Fitting a nanobody to a Vibrio phosphatase-like domain

How does a protein grip a helix where small, greasy side chains lie beside a charged lysine and exposed backbone? Nonpolar surface favors being covered, but polar groups that lose their water need new partners. This is the problem posed to a nanobody by the phosphatase-like domain of a Vibrio beta-lactamase hydrolase-like protein. Every structure and binding verdict here comes from computation, not experiment.

Target sequence: MNITKIAENYSVSPQIAVQDIATIKEMGFDGIVCNRPNGEEQGQPLFDELMLEAANQGIDIVAIPMNGPEVTMPMVEQFNQFMQQHQRVLAFCRTGNRSSIIWKAALAVN

Starting nanobody: QVKLQESGGGLVQPGESLTLSCAVSVRIFSLYLLGWYRQAPGKQREMVASINRYGRLFYLDSVKGRFTVSRDNTKNTVKLQMNSLKPEDTAIYYCNALLLLRGIAYDYWGQGTQVTVSS

Numbering runs sequentially along each chain, without an antibody scheme. Residues belong to the nanobody unless identified as the target's. Each variant is built on and compared with the incumbent, the best design so far.

Q: I28, in the CDR1 loop, has no lasting contact with the target. Is there any predicted binding penalty from I to D at position 28?

A: None, and no bonus either. The aspartate also stays clear of the target, which probably explains the indifference. The starting design remains the incumbent.

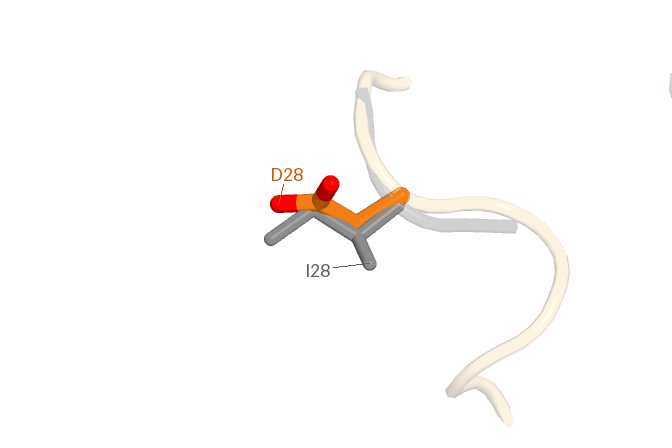
I to D at position 28, with no target residue near enough to draw; close-ups show old side chains in gray, new ones in orange and target residues in blue. In every panel, a dashed line is a polar contact in that particular model; the discussion ignores those that don't recur across predictions.

Q: L33 in CDR1 rests on target L107 and A108, while L100 in CDR3 grazes target V71, M73, A105 and V109. If we introduce L to D at position 33 and L to E at position 100, should we expect improvement?

A: No, expect a steep decline. The variant has no reliable pose and is dropped. Two acids facing nonpolar surface are plausibly costly, but their effects cannot be separated here.

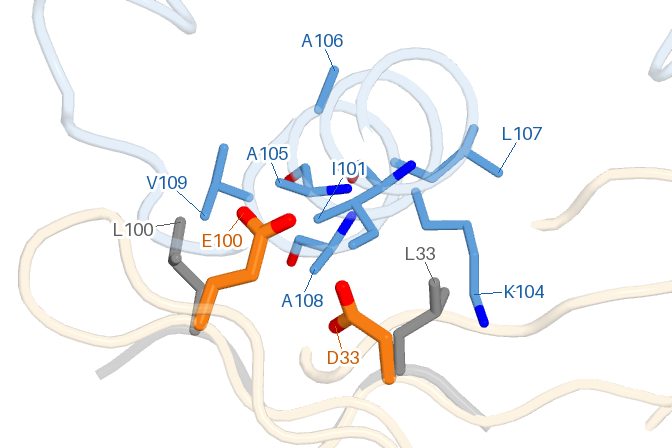
L to D at position 33 and L to E at position 100, overlaid on the earlier pose near target A105, L107, A108 and V109.

Q: R56 in CDR2 lies against target N110 and hydrogen-bonds to its backbone; N96 in CDR3 hydrogen-bonds to target K104. Is predicted binding preserved, improved or reduced following R to L at position 56 and N to F at position 96?

A: Reduced. Both new side chains touch the same partners, and M47 now meets target K104, but both hydrogen bonds disappear. Nonpolar contact seems a poor substitute, and the pair is discarded.

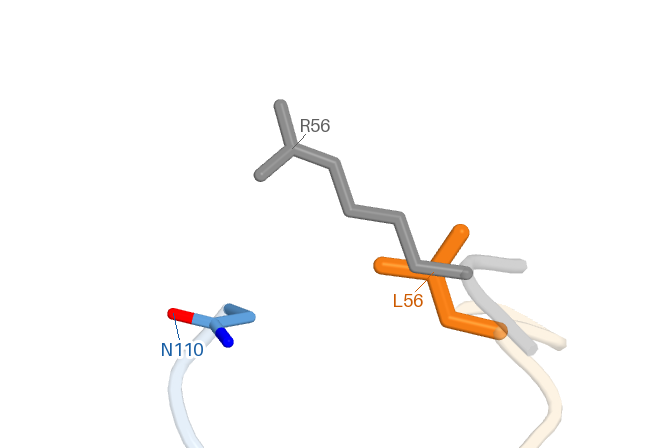
R to L at position 56, beside target N110.

Q: L33 covers target L107 and A108, and Y54 in CDR2 leans on target V109 and N110. Is the nanobody predicted to bind better with L to S at position 33 and Y to F at position 54?

A: No, much worse, with no trustworthy pose. Serine offers little nonpolar surface and phenylalanine lacks tyrosine's hydroxyl; either loss could matter. Neither substitution is kept.

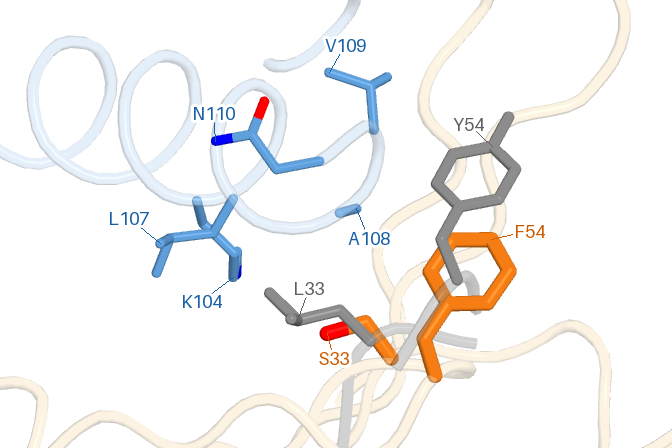
L to S at position 33 and Y to F at position 54, near target L107, A108, V109 and N110.

Q: L98 in CDR3 touches only target K104. Does L to F at position 98 make the modelled nanobody stickier?

A: Yes, far stickier, and this variant becomes the incumbent. The ring reaches target I101, K104, A105 and A108, and the nanobody's A105 gains a backbone hydrogen bond with target P69. Small alanines leave room on a helix face, and a broad, flat ring probably fills it better than leucine.

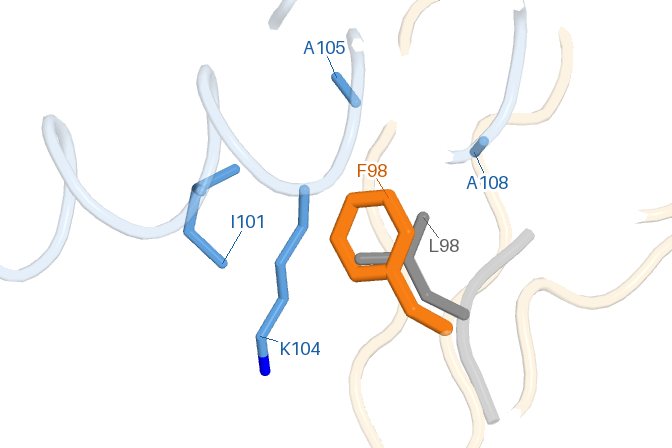
L to F at position 98, among target I101, K104, A105 and A108.

Q: Y54 sits at the target's C-terminal end, and N96 hydrogen-bonds to target K104. Is there any predicted penalty from Y to E at position 54 with N to R at position 96?

A: Yes, a heavy one, and no dependable pose emerges. Arginine may repel the lysine, while glutamate gives up an aromatic surface. The incumbent stands.

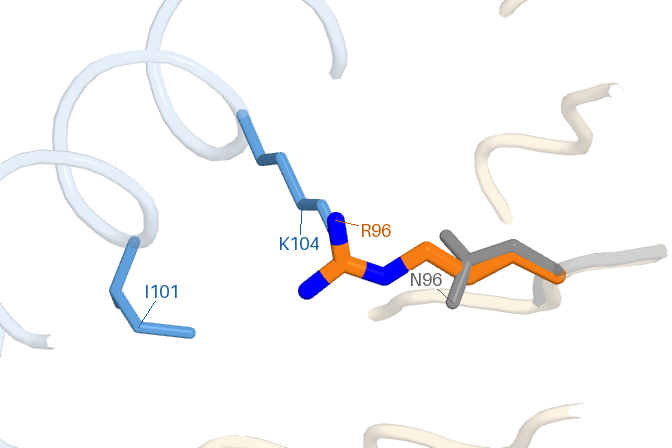
N to R at position 96, overlaid on the earlier pose near target I101 and K104.

Q: In CDR2, R53 brushes target A108, and F58 lies on target A7 and W103. If we introduce R to M at position 53 and F to H at position 58, should we expect improvement?

A: No, expect no meaningful change. Methionine brushes the same alanine, and histidine shifts to target L107. Neither original side chain appears essential, but the pair is not adopted.

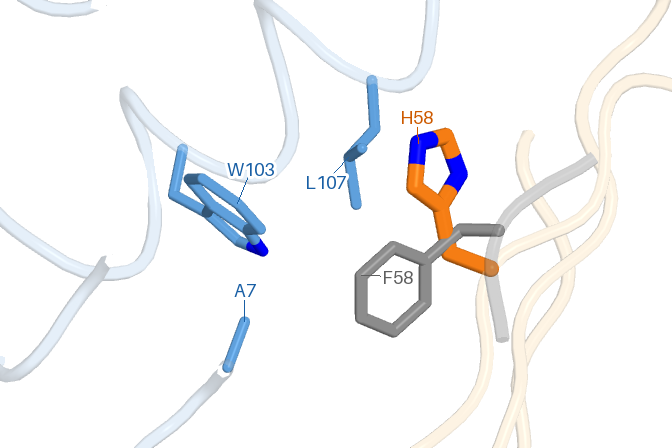
F to H at position 58, near target A7, W103 and L107.

Q: With F98 in place, I28 still makes no steady target contact. Is predicted binding preserved, improved or reduced following I to D at position 28?

A: Preserved. The aspartate again finds no partner, and the incumbent is unchanged.

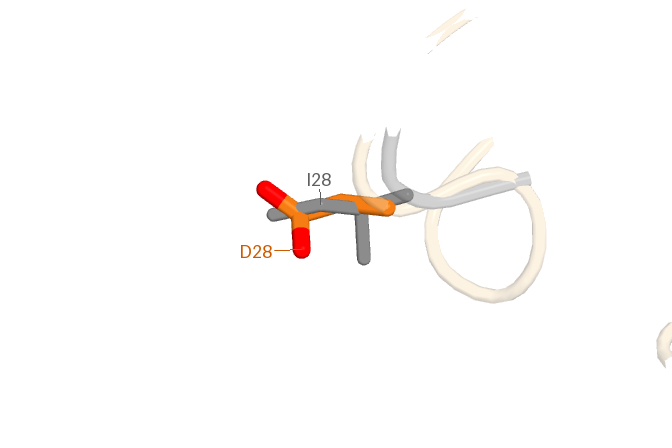
I to D at position 28, with no target residue within drawing range.

Q: G103 in CDR3 forms a backbone-to-backbone hydrogen bond with target V71. Is the nanobody predicted to bind better with G to L at position 103?

A: No, worse, so glycine stays. The bond survives and leucine adds contact with target T72, so the contacts do not explain the decline. The loop may need glycine's unusual backbone freedom.

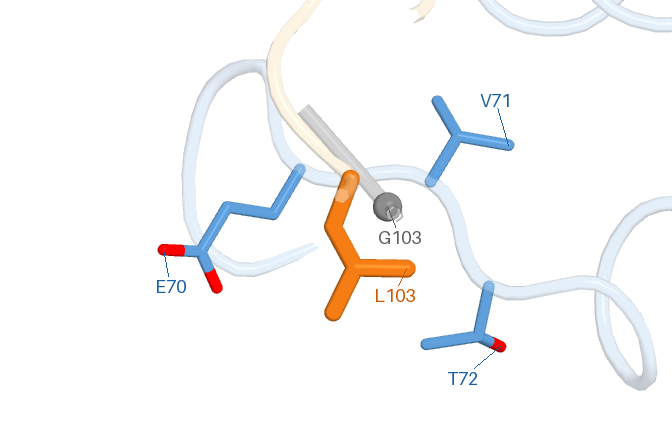
G to L at position 103, beside target E70, V71 and T72.

Q: I28 remains off the interface, and F58 rests on target A7 and W103. Does I to D at position 28 with F to E at position 58 make the modelled nanobody stickier?

A: Yes, stickier, and both substitutions enter the incumbent. E58 lies against target L107, which M47 ceases to touch, while D28 contacts nothing on the target. Since D28 alone made no difference, the glutamate is the likelier contributor, though its contacts do not show why.

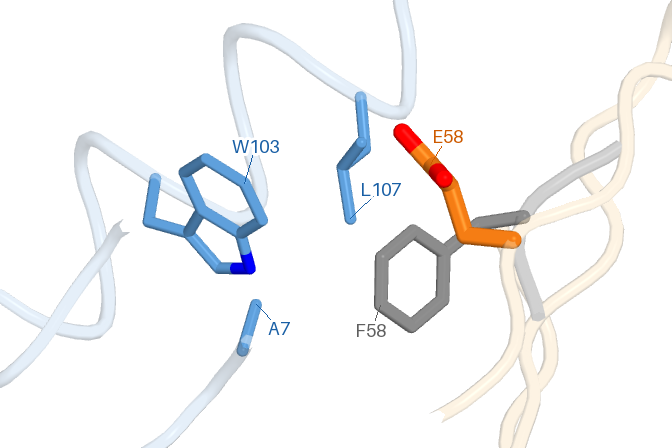
F to E at position 58, near target A7, W103 and L107.

Q: E58 touches target L107, and D107 in CDR3 forms a salt bridge with target K104. Is there any predicted penalty from E to K at position 58 and D to K at position 107?

A: Yes, a severe one. The variant lacks a credible pose and is rejected. Turning a salt bridge into two neighboring positive charges is a likely cause, although K58 may share the blame.

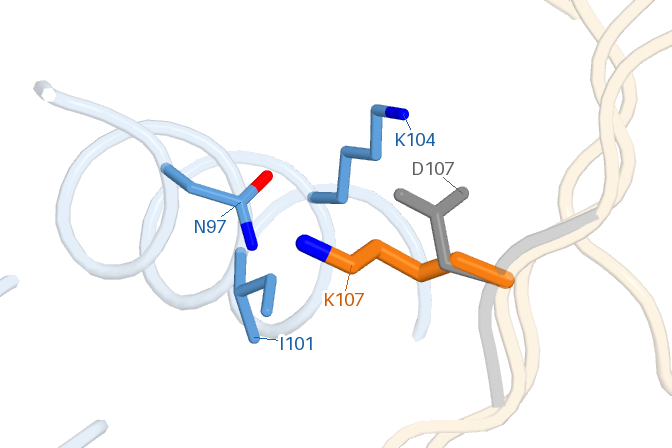
D to K at position 107, overlaid on the earlier pose near target N97, I101 and K104.

Q: L33 now spans target K104, L107 and A108, and N52 in CDR2 hydrogen-bonds to the backbone of target L107. If we introduce L to E at position 33 and N to H at position 52, should we expect improvement?

A: No, expect a sharp decline, with no convincing pose. Glutamate brings charge to a largely nonpolar patch, and histidine may not reproduce asparagine's bonding geometry. Both are left behind.

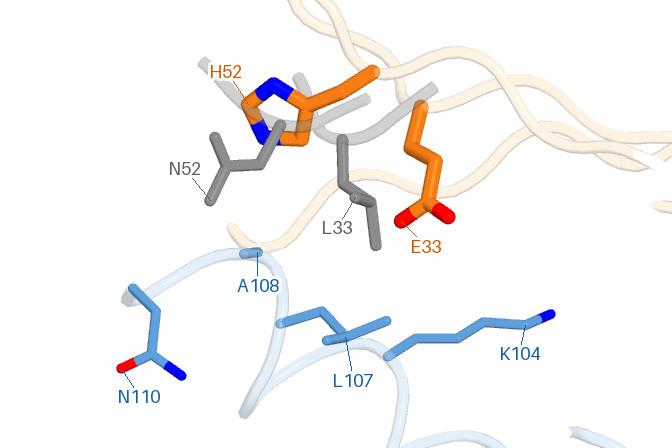
L to E at position 33 and N to H at position 52, near target K104, L107, A108 and N110.

Q: Y54 rests on target N110, and G103 pairs with the backbone of target V71. Is predicted binding preserved, improved or reduced following Y to G at position 54 and G to L at position 103?

A: Greatly reduced, so the incumbent holds. G54 loses touch with the target, and although L103 keeps the backbone bond, I104 comes away from target P69. L103 was already unfavorable alone; removing the tyrosine may add to the cost.

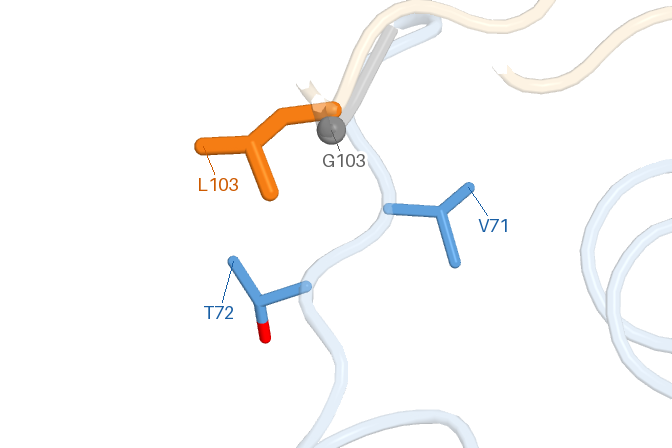
G to L at position 103, beside target V71 and T72.

Q: I104 in CDR3 lies against target P69 and E70. Is the nanobody predicted to bind better with I to P at position 104?

A: No, far worse, and isoleucine stays. Proline makes no steady contact, and neighboring A105 loses its backbone bond to target P69, although L100 settles onto target A105. Proline's rigid ring probably bends this stretch away from the target loop.

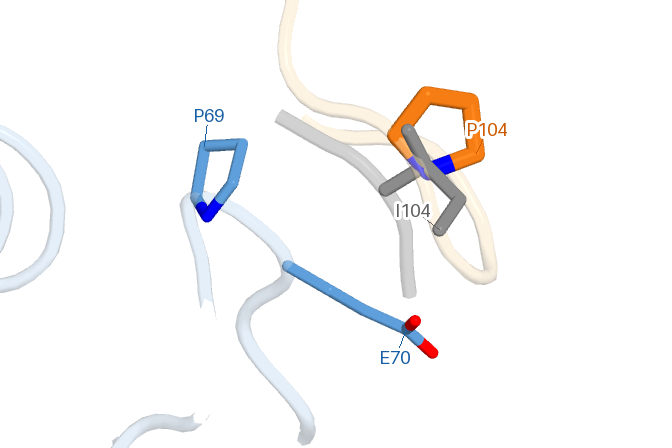
I to P at position 104, beside target P69 and E70.

Q: L33 sits on target K104, L107 and A108. Does L to D at position 33, by itself, make the modelled nanobody stickier?

A: No, far less sticky, and it is set aside. Aspartate only skims target A108; N52 loses its bond to target L107, and R56 leaves target N110. Framework contacts shift toward target I3 and K5, and L100 meets target A105. This isolated substitution suggests that leucine's nonpolar bulk seats the surrounding interface.

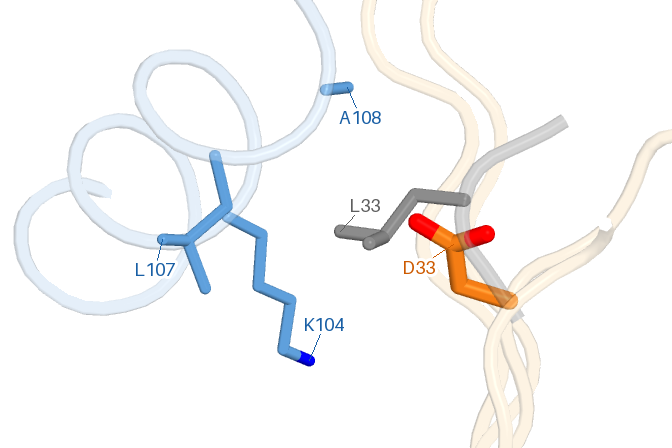
L to D at position 33, near target K104, L107 and A108.

Q: L33 and F98 together cover target I101, K104, A105, L107 and A108. Is there any predicted penalty from L to P at position 33 with F to H at position 98?

A: Yes, a large one, leaving no reliable pose. Proline may distort the backbone, and histidine is smaller and more polar than phenylalanine. Neither is retained.

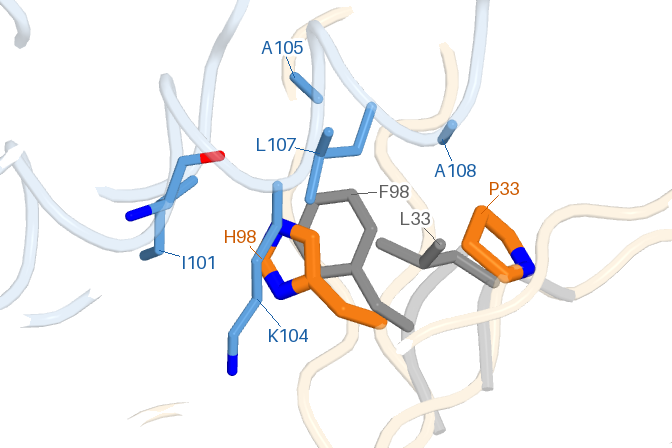
L to P at position 33 and F to H at position 98, overlaid on the earlier pose near target I101, K104, A105, L107 and A108.

Q: E58 touches target L107, and F98 lies across target I101, K104, A105 and A108. If we introduce E to F at position 58 and F to W at position 98, should we expect improvement?

A: No, expect a decline. F58 returns to target A7 and W103, Y37 bonds to target K104, and M47 regains target L107. However, W98 misses target I101, while I104 and A105 lose their hold on the target's P69–E70 loop. Tryptophan may be too large, but the variant also reverses an apparently helpful substitution. It is not kept.

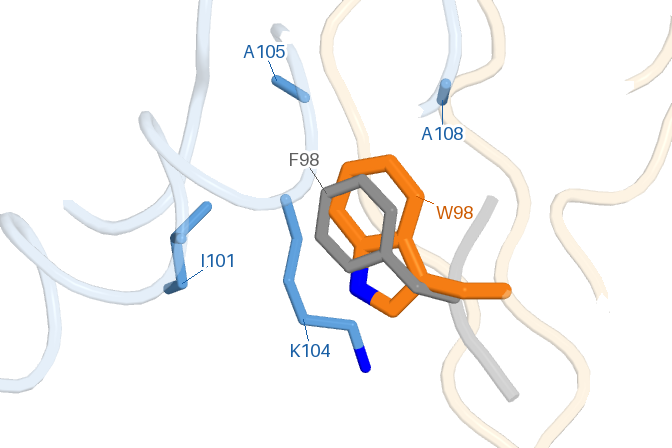
F to W at position 98, among target I101, K104, A105 and A108.

Q: N52 hydrogen-bonds to the backbone of target L107. Is predicted binding preserved, improved or reduced following N to L at position 52?

A: Greatly reduced, so asparagine remains. Leucine touches target L107 but cannot supply the bond. L33 loses target K104, R56 loses target N110, and Q44 and R45 rearrange along target I3 to K5. With similar size but different chemistry, this swap suggests that the hydrogen bond holds the nanobody in register.

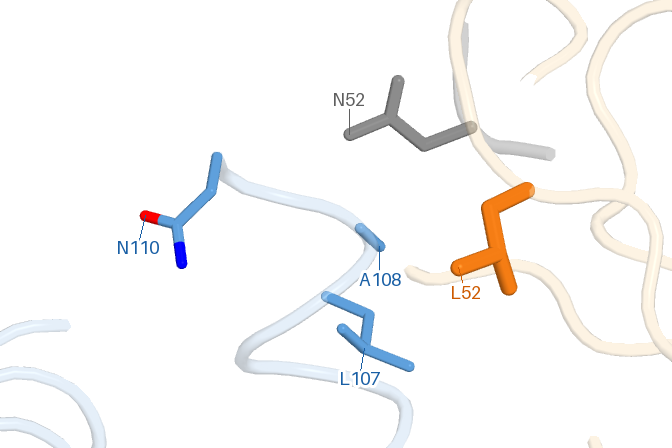
N to L at position 52, near target L107, A108 and N110.

The best design carries I to D at position 28, F to E at position 58 and L to F at position 98. It has a confidently modelled interface and is predicted to bind far better than the start.

Final nanobody: QVKLQESGGGLVQPGESLTLSCAVSVRDFSLYLLGWYRQAPGKQREMVASINRYGRLEYLDSVKGRFTVSRDNTKNTVKLQMNSLKPEDTAIYYCNAFLLLRGIAYDYWGQGTQVTVSS

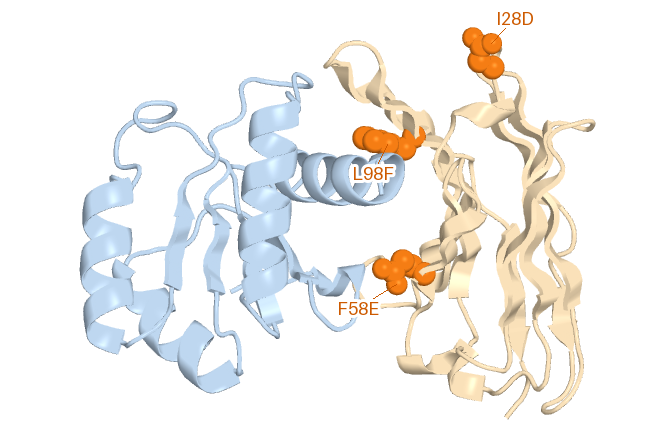
The whole final complex, with the target in pale blue, the nanobody in pale orange and side chains that differ from the start as orange spheres.

What does this target want? The predictions favor nonpolar cover for its helix from I101 to A108, supplied by leucine at nanobody position 33 and phenylalanine at 98. Beside that cover they favor precise polar partners: N52 for the backbone of target L107 and, on the evidence of paired substitutions only, N96 and D107 for target K104.

Along the target's P69 to V71 loop, they favor a flexible G103 and a nonpolar I104, with backbone bonds from G103 and A105. More tentatively, they favor glutamate at 58 and tyrosine at 54, while position 28 accepts either isoleucine or aspartate. They argue against charge at 33, a purely nonpolar side chain at 52, bulk at 103, proline at 104 and, probably, positive charge facing target K104.